Researcher: The target is a CMP/dCMP-type deaminase domain-containing protein from Rhabditida nematodes, with this sequence: MTPSVDDKSLPPNHKELMAEAVAEACRGVECGDGGPFGAVIVDNKGNVVAKGHNMVLVTKDPTMHAEMTAIRNACKALGKFDLSGHTLYTSCYPCPMCMGASLWARFDAIYYGATAQQVRLDDIII

The starting design is an 83-residue minibinder: QVSNILEQAFGFDDEEYSERLEEIWEDYLESDDDSDEAADEMGDAVVDLAKEQKGDELSEEDLRNIKILYKHLGLWEKAGYPQ

How does it sit?

Modeller: It docks mainly through its first and fourth helices. On helix 1, I5 and Q8 meet target G113, and A9 rests against target M18 and A19. On helix 4, R64 forms a salt bridge with target E30, N65 and I68 lie against target C26, and H72, L73 and W76 gather around target P36. The binder's terminal Q83 reaches target F37 and Y93. All structures and outcomes here are computer predictions, not measurements.

Researcher: What about A9→W with L73→W? The alanine meets target M18 and A19, the leucine target P36 and F37.

Modeller: The variant scores below the starting design, which remains the parent sequence. W9 touches target K15 and A19, while W73 keeps the leucine's contacts and adds target A114. The binder moves, and its I5 and Q8 lose target G113. The bulky rings probably crowd the interface, though either could be responsible.

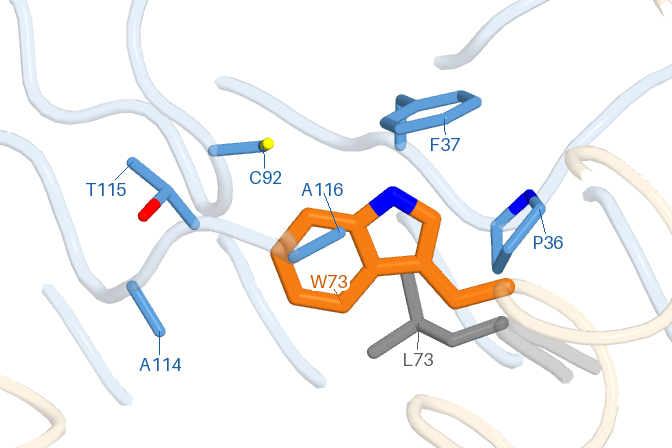
L73→W near target P36, F37 and A114, with the old side chain gray, the new one orange and target residues blue. Throughout, dashed lines are the polar contacts of just the one model drawn; a bond that most other predictions lack is treated as absent in the text.

Researcher: And Y17→I with L21→V, in helix 2, where neither residue has lasting contact with the target?

Modeller: That is a better predicted binder, and it becomes the parent sequence. The new residues also stay off the target, but binder Q1 gains a backbone hydrogen bond with target T115, while I5 loses its bond with target G113. Altered packing within the binder may reposition helix 1.

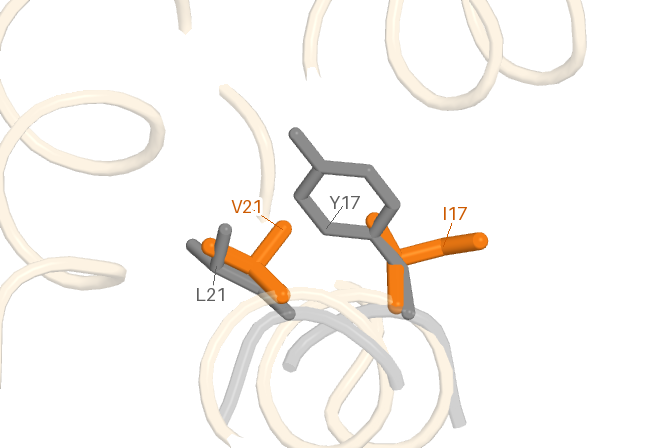
Y17→I and L21→V, with no target residue close enough to draw.

Researcher: How about Q1→S with Q8→M? Q1 has that bond with target T115, and Q8 touches target M18 and G113.

Modeller: This scores below the parent sequence. S1 keeps the backbone bond, while M8 retains target M18 but loses G113. Methionine may suit that stretch of polar backbone less well than glutamine does.

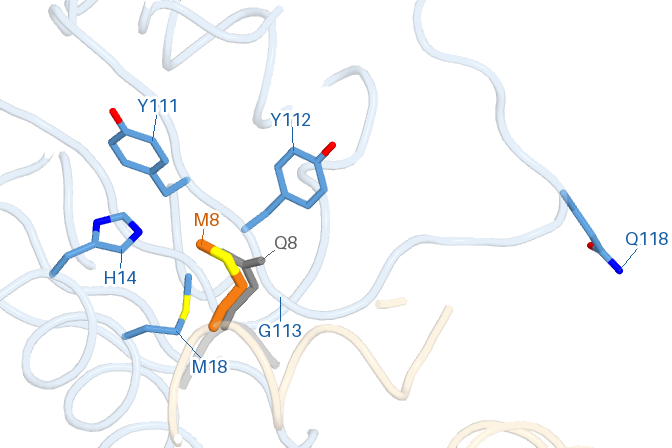
Q8→M near target H14, M18 and G113.

Researcher: Suppose Q1→S comes with L75→Q, replacing a helix 4 leucine that doesn't engage the target?

Modeller: The result is about level, so the parent sequence stays. S1 adds a hydrogen bond to target T115, Q75 remains uninvolved, and binder L69 loses target P36. The gain and loss may cancel, or both may be minor.

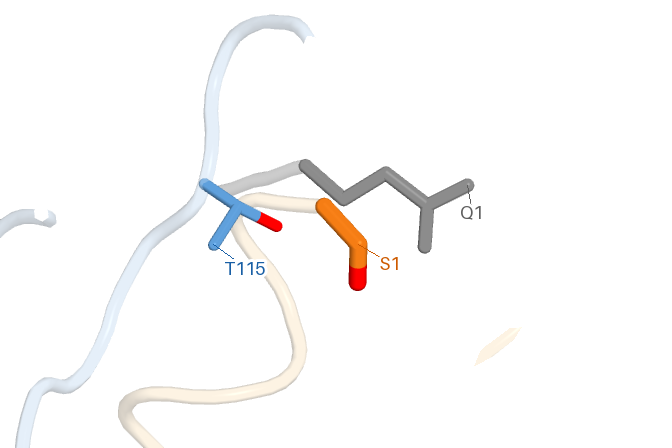
Q1→S beside target T115.

Researcher: And Q1→S with F12→V, at a loop position with no regular target contact?

Modeller: This variant scores above the parent sequence and replaces it, so both edits carry forward. S1 again makes the extra bond to target T115, while V12 stays off the target. Serine brought no gain with its earlier partners, so valine may help, perhaps by changing how the loop settles, but neither edit is isolated.

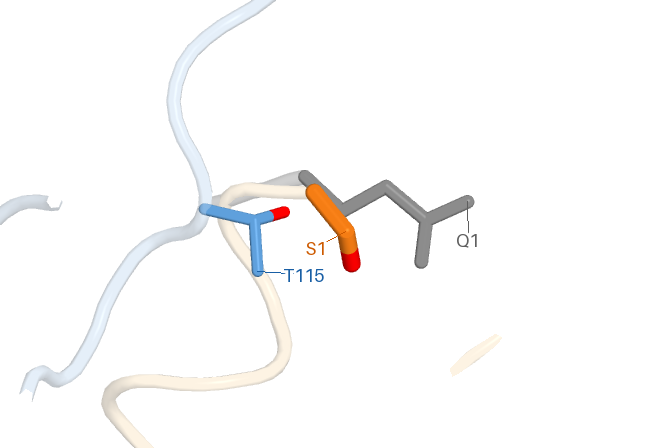
Q1→S next to target T115.

Researcher: What of S1→Q with I5→M? The serine bonds to target T115, and the isoleucine lies against target G113 and A114.

Modeller: They make a poorer predicted binder. Q1 keeps only the backbone-to-backbone bond, and M5 trades target A114 for V22. Either the lost bond or the loss of isoleucine's compact fit could account for it.

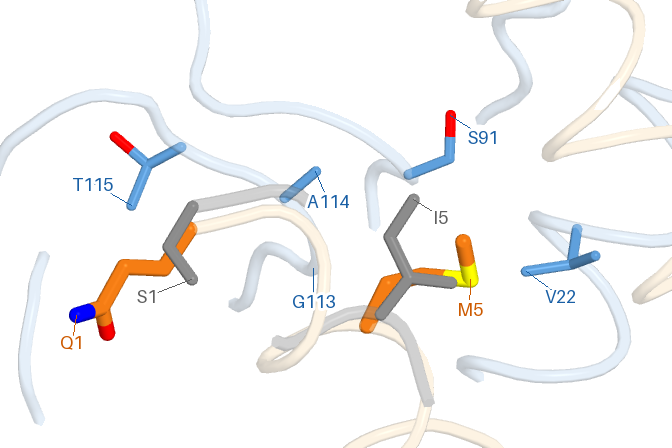
I5→M and S1→Q near target V22, G113, A114 and T115.

Researcher: Take A9→M with H72→G. A9 sits against target M18 and A19, H72 against target V29 and P36.

Modeller: The variant falls far below the parent sequence. The binder repositions, M9 meets target V22 and S91, and G72 hardly reaches the histidine's partners. Despite new contacts from binder Q8 and I68, S1 loses its bonds to target T115 and N4 its bond to target G113. Methionine may be too long here, while glycine removes a packing surface and tends to weaken helices.

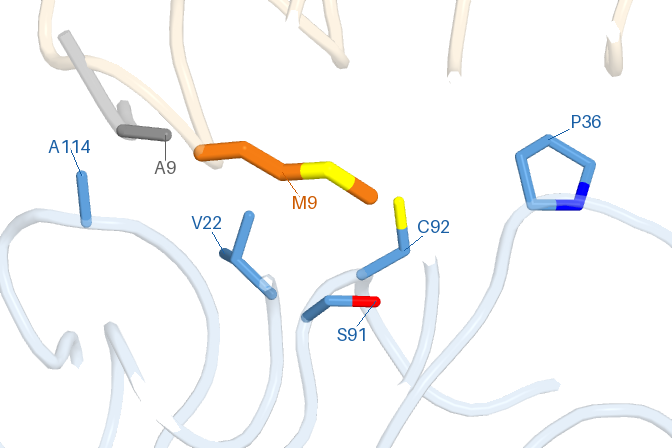
A9→M near target V22, P36 and S91, with the old binder laid onto the new pose.

Researcher: What happens with E7→W and Q8→K? E7 only grazes target K15, and Q8 leans on target M18.

Modeller: Predicted binding is poorer. W7 still only grazes target K15. The binder's new lysine leaves target M18, bonds to the backbone of target Y112 and touches G113, which binder N4 loses. The lysine seems to displace an existing interaction.

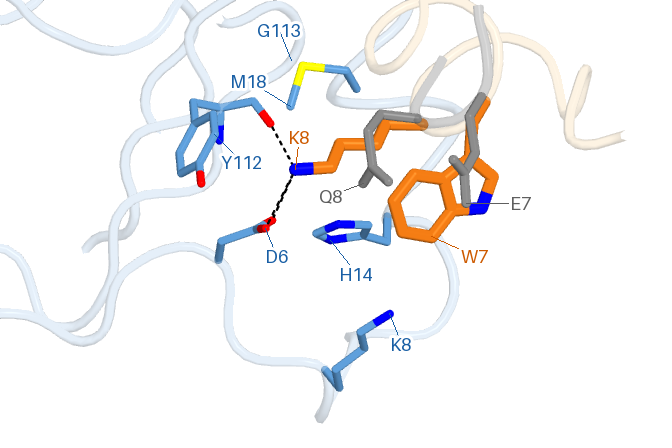
Q8→K and E7→W near target H14, M18, Y112 and G113.

Researcher: And E7→F with Q8→N at those same positions?

Modeller: This also scores below the parent sequence. F7 remains peripheral, while N8 leaves target M18 to bond with the backbone of target G113 and T115. Binder I5 regains its bond to target G113, but N4 again loses that residue. The new bonds apparently don't compensate, though removing glutamate's charge near target K15 could also matter.

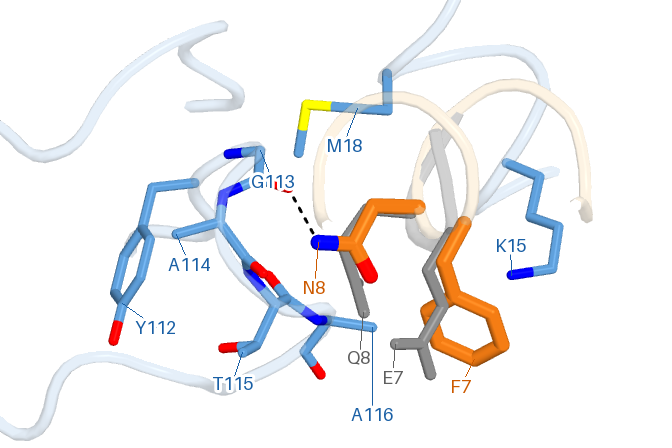
Q8→N and E7→F near target K15, M18, G113 and T115.

Researcher: What about I5→L, at the contact with target G113 and A114, together with E7→T, near target K15?

Modeller: It is a poorer predicted binder. L5 touches target V22, S91 and G113, T7 stays marginal, and binder Q83 gains target H65 and E67. Like methionine, leucine gives up target A114, hinting that isoleucine's branching fits better, though the glutamate is gone too.

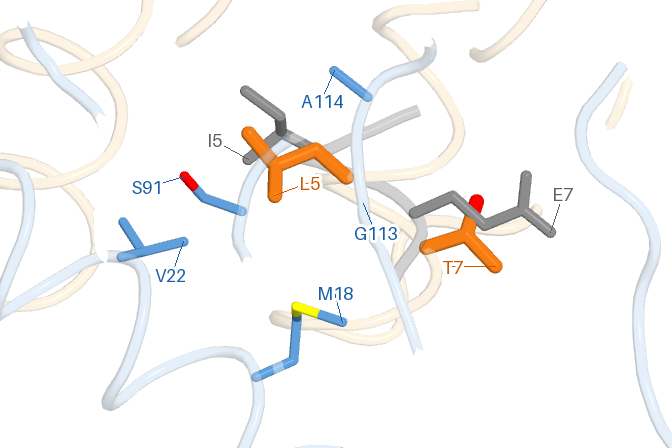
I5→L and E7→T near target V22, S91, G113 and A114.

Researcher: Consider N4→S with A9→M. The asparagine bonds to the backbone of target G113, and the alanine faces target M18 and A19.

Modeller: That scores far below the parent sequence. S4 merely brushes target A114, while M9 keeps alanine's partners and adds target V22 and A114. The binder shifts, gaining contacts elsewhere but losing S1's bonds to target T115. Serine may be too short to reach, and methionine may push helix 1 out of place.

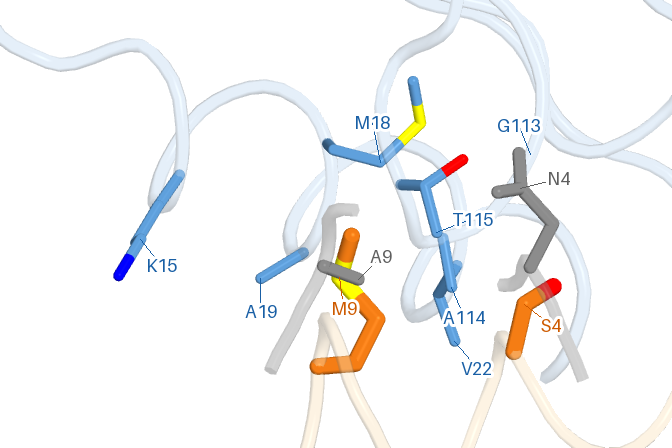
A9→M and N4→S near target M18, A19, V22 and G113.

Researcher: And A9→M with W76→Y? The tryptophan covers target G34 through F37, plus L57.

Modeller: The pair gives a much poorer predicted binder. Y76 loses target P36 and F37, M9 moves to target V22 and S91, and the bonds from binder S1 and N4 disappear. Tyrosine's smaller ring may not span the patch. But every variant enlarging A9 shifts the binder, so that edit is also suspect.

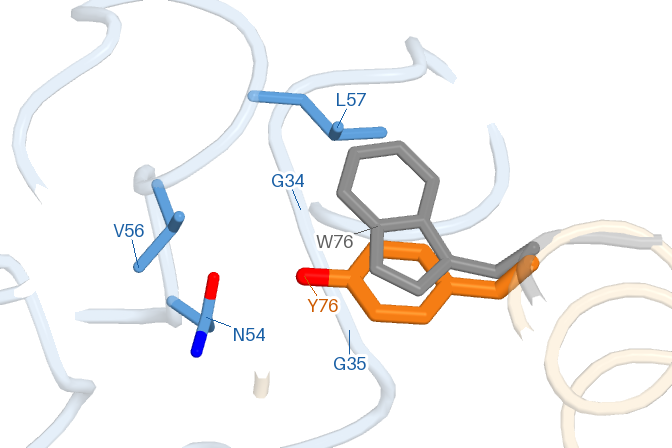
W76→Y near target G34, G35 and L57, with the old binder laid onto the new pose.

Researcher: How do I5→S and Q8→Y fare? I5 touches target G113 and A114, and Q8 target M18.

Modeller: Together they score well below the parent sequence, a large drop. S5 bonds to the backbone of target S91, and Y8 bonds to target H14 and touches G113, T115 and A116. Binder S1 loses its extra bond to target T115. The new interactions probably cannot replace isoleucine's nonpolar packing and the contact with target M18.

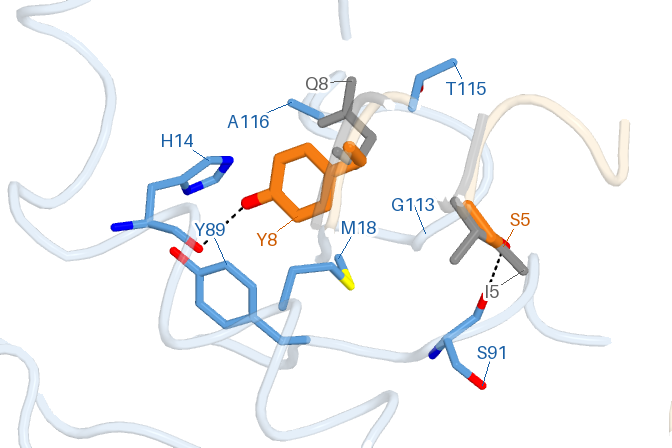
Q8→Y and I5→S near target H14, M18, S91 and G113.

Researcher: What about W76→S with Q83→M? W76 spans the patch around target P36, while Q83 touches target F37 and bonds to the backbone of Y93.

Modeller: Predicted binding is far poorer. S76 scarcely reaches target P36, and M83 keeps target F37 but loses the hydrogen bond. Removing tryptophan's broad surface is plausibly the greater cost, though the effects aren't separated.

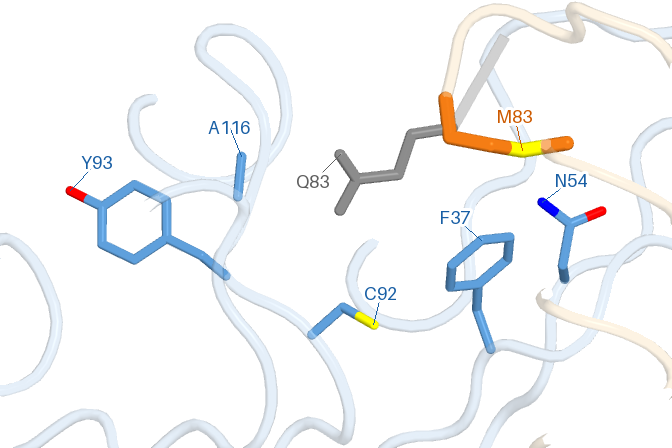
Q83→M near target F37 and Y93.

Researcher: And V2→H with R64→S? The valine skims target A114, and the arginine pairs with target E30.

Modeller: This comes in below the parent sequence. Neither replacement holds a target contact, although binder I5 regains its bond to target G113. Losing the salt bridge is the likeliest cause, since serine has neither arginine's reach nor its charge.

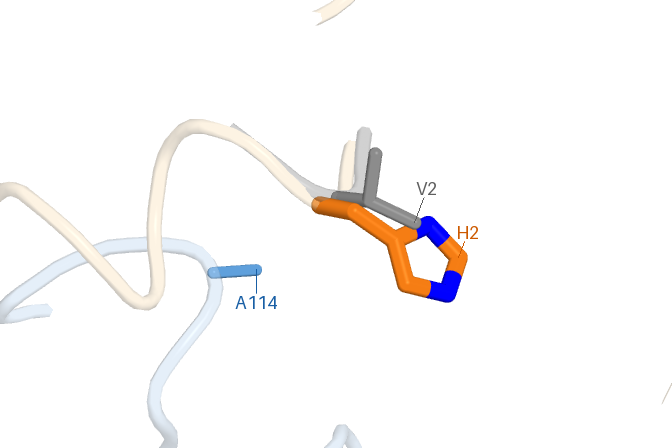
V2→H near target A114.

Researcher: What of G11→S with L69→D? The glycine lightly touches target K15, and the leucine lies against target V22 and P36.

Modeller: The variant scores far below the parent sequence, and its placement is too uncertain to describe contacts. Burying a charged aspartate against that nonpolar patch would be costly, and serine might also strain a loop that relies on glycine's flexibility.

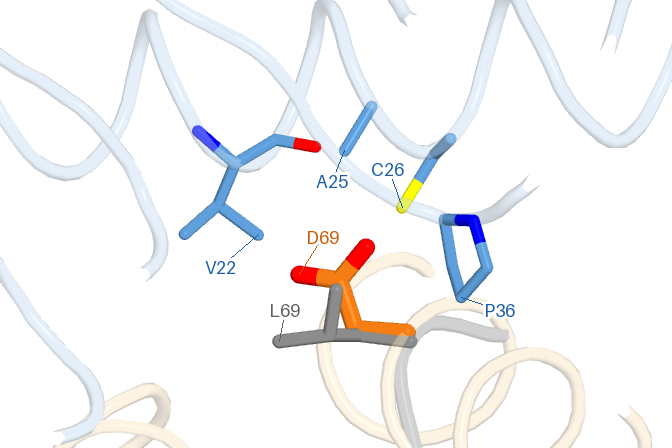
L69→D near target V22, C26 and P36, with the variant laid onto the earlier design's pose.

Researcher: Which design is best overall?

Modeller: The one carrying Q1→S, F12→V, Y17→I and L21→V. It is a far better predicted binder than the start, with a confidently modelled interface: SVSNILEQAFGVDDEEISERVEEIWEDYLESDDDSDEAADEMGDAVVDLAKEQKGDELSEEDLRNIKILYKHLGLWEKAGYPQ

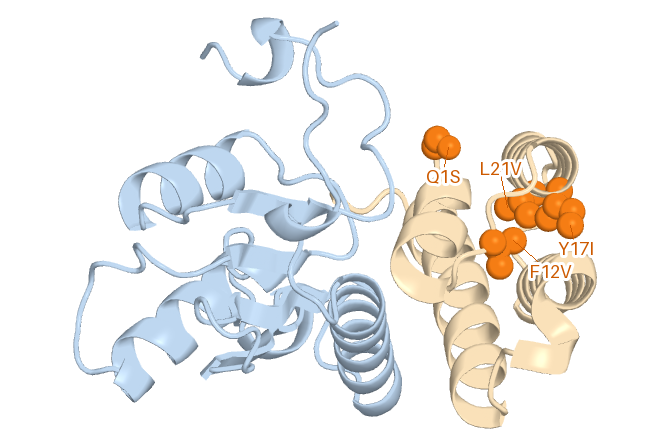
The final complex, with the target pale blue, the binder pale orange and side chains that differ from the start as orange spheres.

Researcher: So what does this target want from a binder?

Modeller: The predictions favor close nonpolar packing around target V22, P36 and F37. Binder L69 and L73 supply aliphatic side chains, H72 a ring and W76 a broad aromatic face, with F10 also meeting target V22. Polar anchors flank them: positively charged R64 for target E30, and Q83's amide for the backbone of target Y93.

Along target G113 to T115, they favor hydrogen bonds from binder S1 and N4 and packing from branched I5. Facing target M18, they favor glutamine at binder position 8 and a small alanine at 9. Smaller, branched residues at binder positions 12, 17 and 21 accompany the gains without directly engaging the target.

The edits all come in pairs, so individual effects remain inferences. Still, the predictions argue against bulk at binder position 9, charge at 69, shrinking 72 or 76, and trading established contacts for new hydrogen bonds.